# Nanobody variants against the PABC domain of Arabidopsis polyadenylate-binding protein 3

Target, the PABC domain of Arabidopsis thaliana polyadenylate-binding protein 3: PISKLTSSLASASPADRTRMLGEQLYPLVERHEPLHVAKVTGMLLEMDQAEILHLMESPEALKSKVSEALDVLRLSVD

Starting nanobody (VHH): EVKLVESGGGLVQPGGSLRLSCAASGRTSSIHLMGWYRQTPGKQRDLVAGITSSGRTIYGDSVKGRFTISRDNTKNTVYLQMNSLKPEDTAVYYCAATVDSRGGWEEREYWGQGTQVTVSS

Co-folded model of the target and the binder:
């Protein structure tokens, strides 16, 4: 749940926060993009923490951001 | 390292069927995705079908309803059952595997040698 995650993030180092957010995002990204899950997750982790947490609670917002990331990947030729 | 070996290609009449196999060896427990891509001369490889480590399947639009991907967990082998084949399905079919790194959010792809599928009218 997001509330448990938020509490854990508050006590974590910056590096641990990135890892924790990524581990939570990965299965959510997989629902929308099973081909490039790790790469898309890494791209989303460059956003602000507040925006990342919003994506975790909003399936439509997440779907939109995953689509944007895929467009970027397509334009970079692979 | 992951090694992939494909088999099962060949010549078939339109409307016919073929079953492709891909056996994986090496560090197979780290594979996130296994599947099939196909390529005709002068074009990029297109996704045909994939299956994730969690069992989720993905199909290209042109093969939905005609092709079925499956996995034998005991043999680290994926299969592509191709039914209702059309001349447009003629291509070299490549098995591919994707290994994900969650430490750096990286992907590594491994490819087989490819197997020719020819559907002639």
């Amino acid at each position: 749940p997001i509330s448990k995650l938020t509490s854990s993030l508050a006590s974590a180092s910056p590096a641990d926060r990135t890892r924790m957010l990524g581990e939570q995002l990965y299965p959510l990204v997989e629902r929308h993009e099973p081909l490039h899950v790790a790469k898309v997750t890494g791209m989303l982790l460059e956003m602000d923490q507040a925006e990342i947490l919003h994506l975790m609670e909003s399936p439509e917002a997440l779907k939109s951001k995953v689509s944007e990331a895929l467009d970027v990947l397509r334009l970079s030729v692979d | 390292e992951v090694k992939l070996v494909e088999s099962g290609g060949g010549l078939v009449q339109p409307g016919g069927s073929l079953r492709l196999s891909c056996a994986a060896s090496g560090r197979t427990s780290s594979i996130h995705l296994m599947g099939w891509y196909r390529q005709t001369p002068g074009k990029q490889r297109d996704l045909v079908a994939g299956i994730t480590s969690s069992g989720r399947t993905i199909y290209g639009d042109s093969v939905k309803g005609r092709f079925t991907i499956s996995r034998d967990n005991t043999k680290n082998t994926v299969y592509l059952q191709m039914n209702s084949l059309k001349p447009e399905d003629t291509a070299v079919y490549y098995c591919a595997a994707t290994v994900d790194s969650r430490g750096g959010w990286e992907e590594r792809e491994y490819w087989g040698q490819g197997t020719q599928v020819t559907v002639s009218s």

The site comprises helical stretches of the target, including Y26, E30, A38 and K39, and the intervening loop bearing P34, L35 and H36. The nanobody meets the helices mainly through CDR3, while CDR1, CDR2 and framework residue L47 gather around the loop. Numbering is sequential along each chain and follows no antibody scheme.

All structures and binding effects are computed rather than measured. Each variant is built on and compared with the current lead, initially the starting nanobody.

## The target loop and its flanking helices

L33F+R56S+D100N is predicted to be severely damaging. In the current lead, L33 rests against target L35, R56 hydrogen-bonds to the backbone of target E30 and R31, and D100 hydrogen-bonds to target Y26. Serine probably lacks arginine's reach, but the variant cannot be placed reliably and no single change can be blamed.

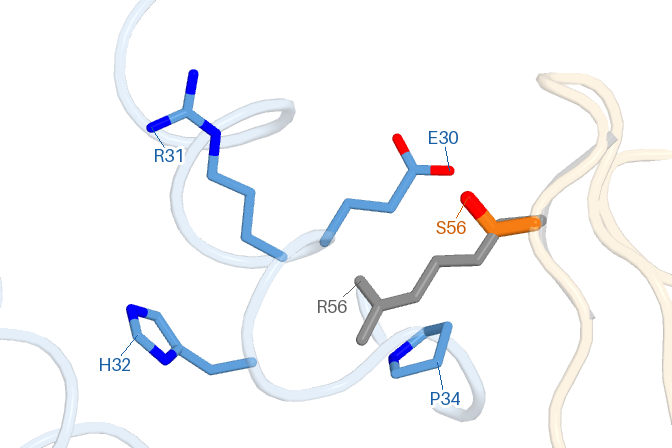
R56S overlaid on the earlier pose near target E30, R31 and P34, with the old side chain gray, the new one orange and target residues blue. In every panel, a dashed line is a polar contact in that particular model; the text counts only contacts that most of the models share.

R102W+E107F is a far poorer predicted binder. Before these CDR3 changes, R102 lies against target Y26, and E107 hydrogen-bonds to target H36 and the backbone of V37 and K39. Phenylalanine cannot form those bonds, which may contribute, although the new binding geometry is uncertain.

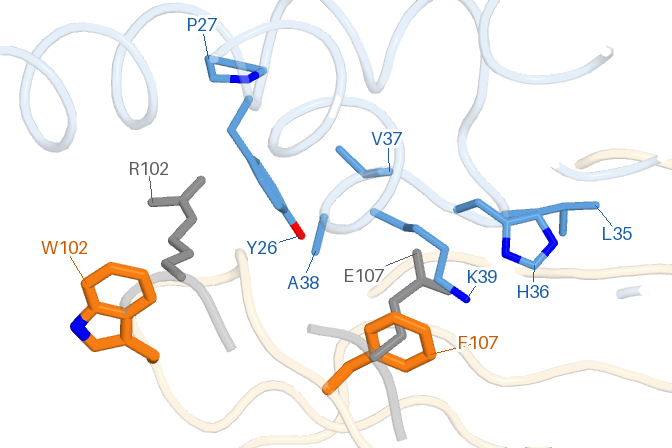
E107F and R102W on the earlier pose, with target Y26, H36, V37 and K39.

The single CDR2 change I58H is predicted to be damaging. Isoleucine sits against target P34 and L35, and the more polar histidine plausibly suits this nonpolar patch less well. Its own contacts remain unresolved.

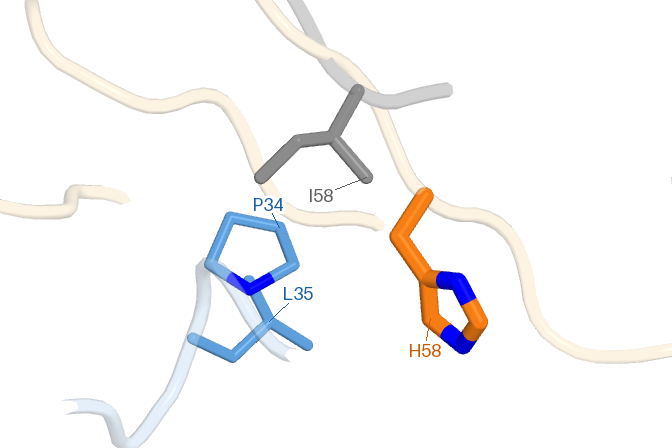
I58H beside target P34 and L35.

## CDR3 and the surrounding contacts

E106T is predicted to be advantageous, and the variant becomes the current lead. Both glutamate and threonine only graze target A38 from this CDR3 position, so direct contacts do not explain the gain.

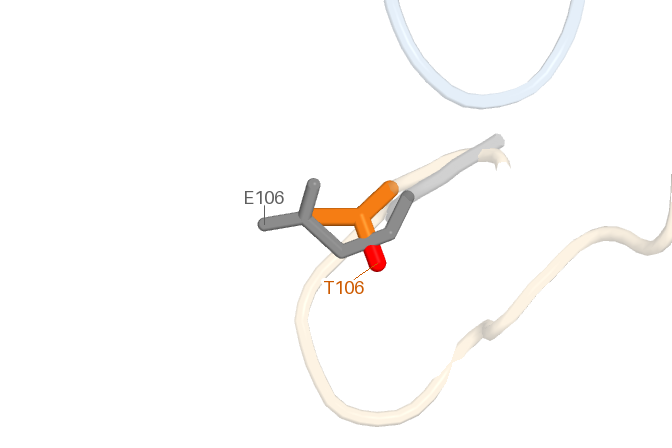
E106T, with no target residue near enough to draw.

For D100F+W105D, the predicted damage is large. W105 in the current lead spreads across target G22, E23, Y26, A38, T41, G42 and L45. A small, charged aspartate would probably leave this surface uncovered, while F100 cannot keep the hydrogen bond to target Y26. No dependable complex emerges to test either explanation.

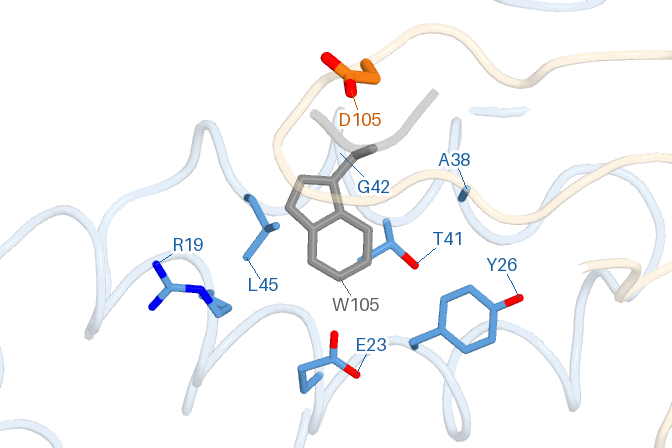
W105D superposed on the earlier pose, among target E23, Y26, T41, G42 and L45.

R56G+I58L+R102I yields a much poorer predicted binder with no well-defined placement. Glycine removes the side chain that bonds to the backbone of target E30 and R31, and leucine alters the shape facing P34 and L35. Isoleucine also cannot replace the salt bridge that R102 makes with target E23 in the current lead.

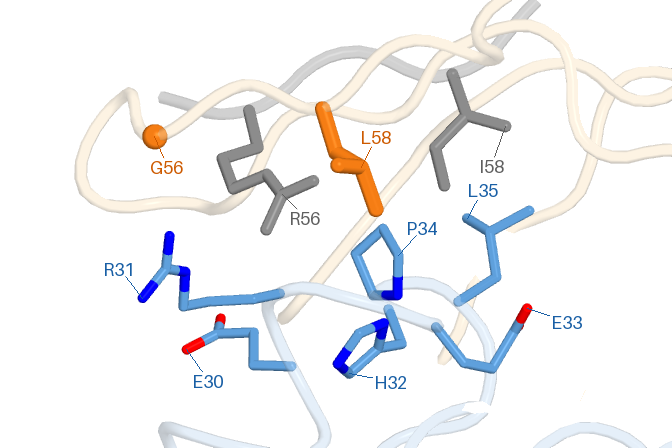
R56G and I58L near target E30, R31, P34 and L35.

D100W+T106F+E107H is also predicted to be strongly damaging. Rings replace the carboxylates that bond to target Y26 and H36, as well as the threonine at the edge of target A38. Lost bonds and added bulk are both plausible causes, but the variant's contacts cannot be assigned.

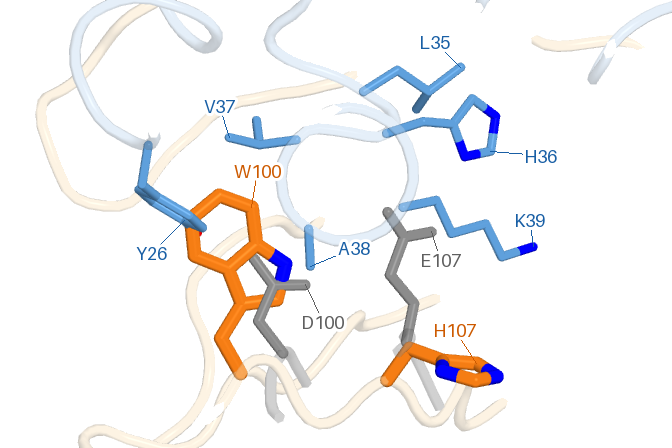
E107H and D100W on the earlier pose, facing target Y26, H36, A38 and K39.

With D100L+R102K+T106S, predicted binding falls sharply and the complex is poorly defined. Lysine retains the positive charge that pairs with target E23, and serine retains the hydroxyl at the marginal position 106. Leucine cannot hydrogen-bond to target Y26 as D100 does, though its effect is not isolated.

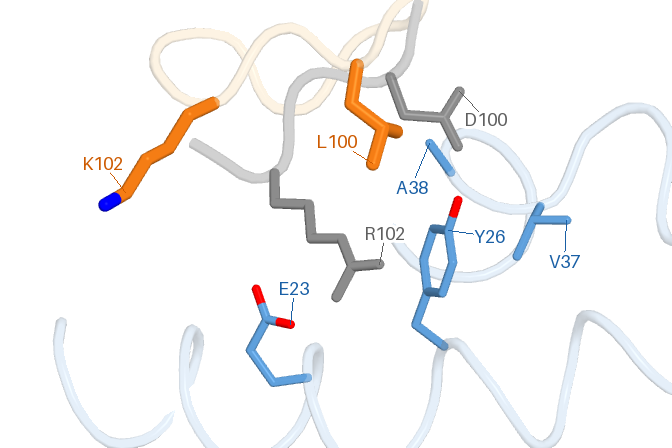
D100L and R102K overlaid on the earlier pose, with target E23, Y26 and A38.

I58L+E107R is a far poorer predicted binder, again without a trustworthy geometry. E107 bonds to target H36 and lies against K39, so arginine there could introduce repulsion between like charges. Reshaping the contact between I58 and target P34 and L35 may add to the cost.

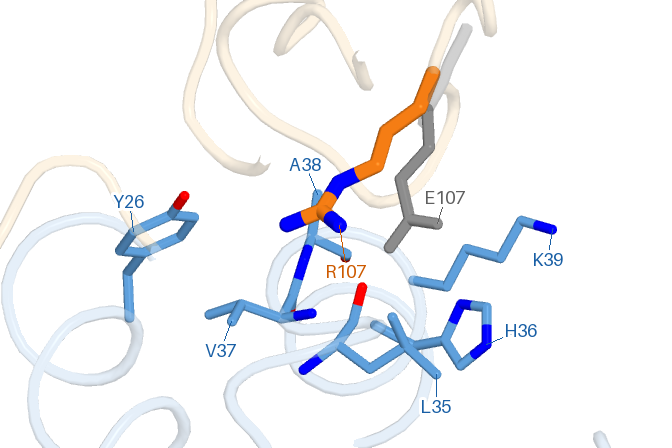
E107R on the earlier pose, next to target H36, V37 and K39.

T52L+D100G+R102P is predicted to be highly damaging. In the current lead, T52 of CDR2 hydrogen-bonds to target E30, D100 bonds to Y26, and R102 pairs with E23. None of the new side chains can do the same, and glycine and proline may also disturb CDR3. How the variant would sit is unclear.

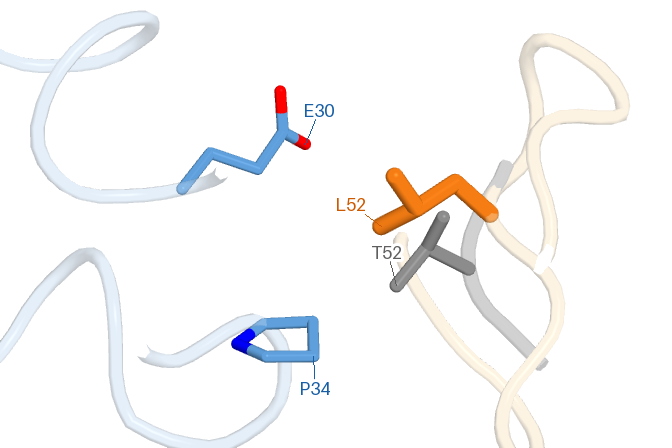
T52L beside target E30 and P34.

H32R+W105F carries a large predicted penalty. Binder H32, in CDR1, fits against target E30 and V37 and bonds to the P34 backbone, while W105 covers the helical surface. Arginine may be too long for the first space and phenylalanine too small for the second, but there is no reliable model to distinguish these effects.

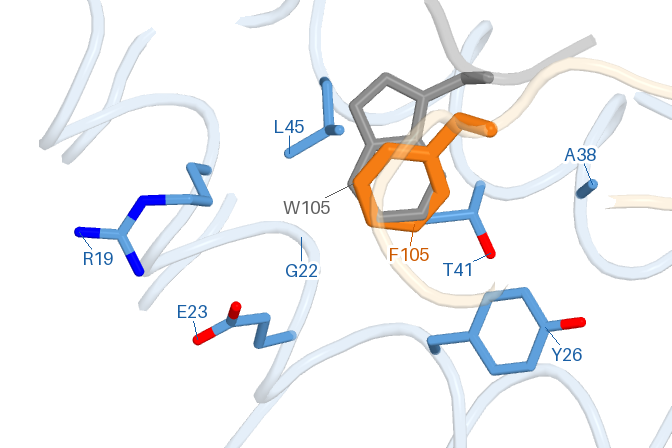
W105F among target G22, Y26, A38, T41 and L45.

## The CDR3 residues bordering the interface

S101Y alone is a much poorer predicted binder. S101 makes no persistent contact with the target and the variant has no settled placement, so contacts offer no explanation.

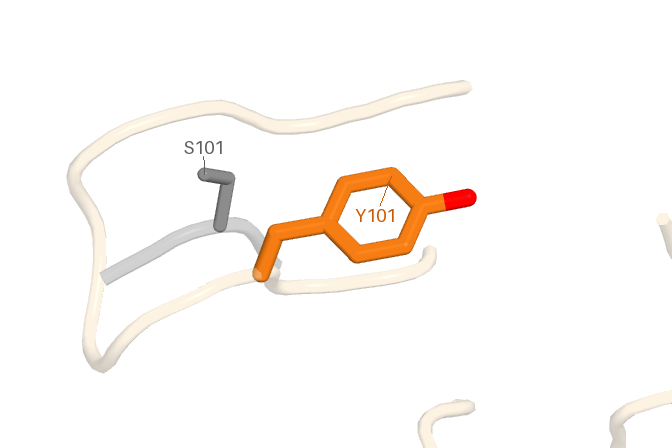
S101Y on the earlier pose, with no target residue in drawing range.

S101Y+G103S+G104T is predicted to be advantageous, and all three changes join E106T in the current lead. None of these positions touches the target consistently before or after, and E107 loses its bond to the backbone of target K39. Because Y101 alone is predicted to be damaging, its effect appears to depend on its neighbours. Replacing one or both flexible glycines may favor a loop shape that accommodates it.

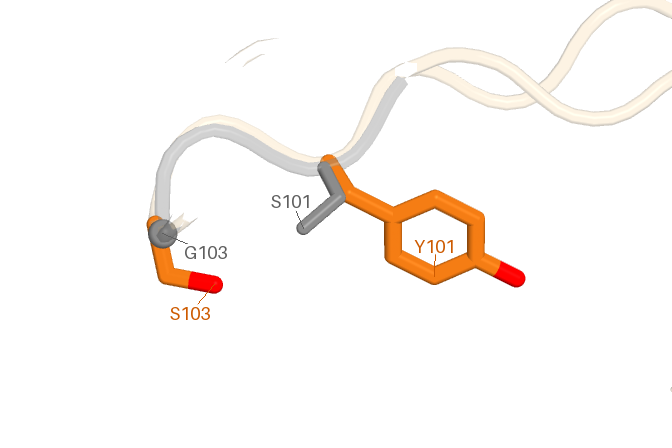
S101Y and G103S, with no target residue close enough to show.

## Contacts around target Y26 and L35

R56Y+D100M+R102E is predicted to be severely damaging and gives no credible bound arrangement. It removes the arginine that bonds to the backbone of target E30 and R31 and the aspartate that bonds to Y26. It also turns the salt-bridge partner of target E23 into a like charge, which is probably repelled.

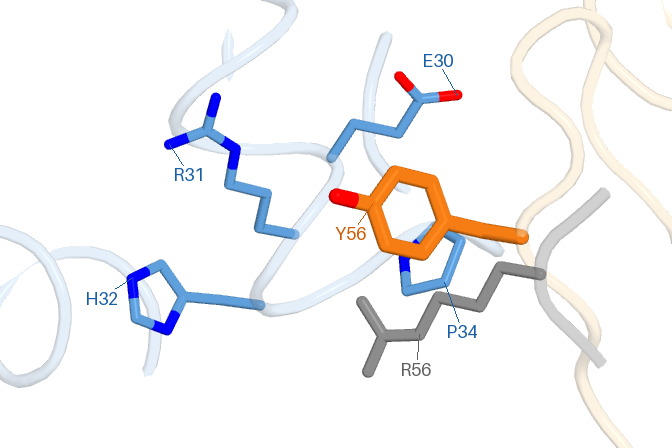
R56Y near target E30, R31 and P34.

D100T makes a poorer predicted binder. Threonine still touches target A38 but loses both the hydrogen bond and the packing with Y26. Elsewhere, binder S54 loses a bond to target E30, while E107 gains bonds to the backbone of target V37 and A38 and packs against A38. These gains apparently fail to compensate, suggesting that the link from aspartate to Y26 matters.

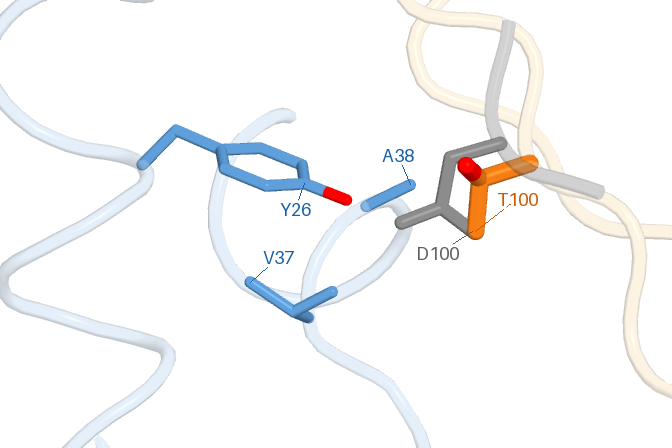
D100T with target Y26, V37 and A38.

L33Y+R56W+E107Y is predicted to be strongly damaging. Y33 reaches target P34 as well as L35, W56 touches R31 without arginine's backbone bonds, and Y107 lies against H36 and K39 without the bond to H36. Binder Y37 and T98 gain contact with target L35 as I58 loses it, and T52 meets target E30 as S54 loses its bond there. The added packing seems a poor exchange for the hydrogen bonds.

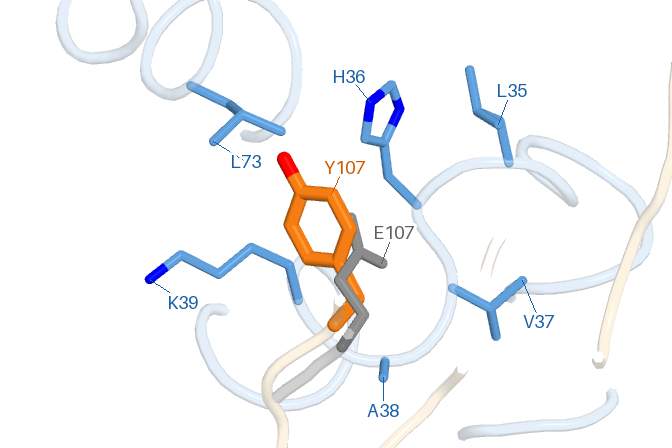
E107Y beside target L35, H36 and K39.

T98I+E109M is a better predicted binder, and both CDR3 changes are carried forward. Unlike threonine, I98 packs steadily against target L35, whereas position 109 has no lasting target contact in either form. Binder S54 loses its bond to target E30, and R56 its bond to the R31 backbone. Fuller nonpolar enclosure of L35 may outweigh these losses, but the two changes are not tested separately.

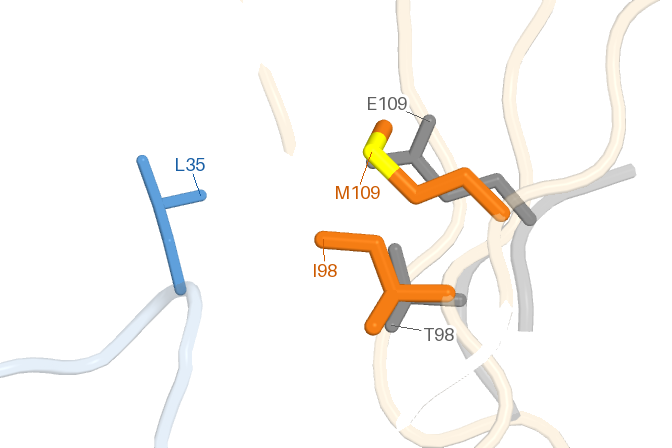
T98I and E109M with target L35.

## The interface as a whole

The best design overall carries T98I+S101Y+G103S+G104T+E106T+E109M. It is a far better predicted binder than the starting nanobody, with moderate confidence in its modelled interface.

Final sequence: EVKLVESGGGLVQPGGSLRLSCAASGRTSSIHLMGWYRQTPGKQRDLVAGITSSGRTIYGDSVKGRFTISRDNTKNTVYLQMNSLKPEDTAVYYCAAIVDYRSTWTERMYWGQGTQVTVSS

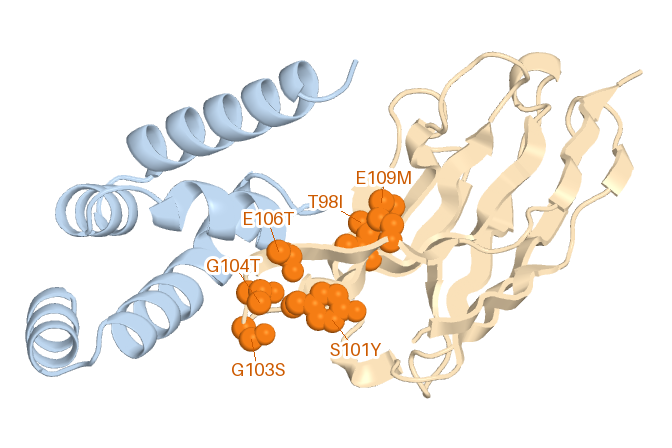
The final complex, with the target pale blue, the binder pale orange and side chains that differ from the start as orange spheres.

The predictions favor aliphatic side chains around target L35, supplied by binder L33, L47, I58 and I98, and a broad aromatic ring, W105, across the helical surface. They also favor matched polar partners: D100 for target Y26, a positive R102 for E23, an acidic E107 for H36 beside K39, R56 for the E30 backbone, and binder H32 for Y26 and the P34 backbone. Among these, only I58 and D100 are tested by single changes, so the other preferences are less certain.

The predictions argue against trading these polar partners for bulky nonpolar groups, reversing the charge at binder position 102 or 107, shrinking W105, or placing histidine at 58. They favor keeping the established contacts and varying CDR3 positions that start with little or no target contact, where a change such as S101Y has to be judged together with its neighbours.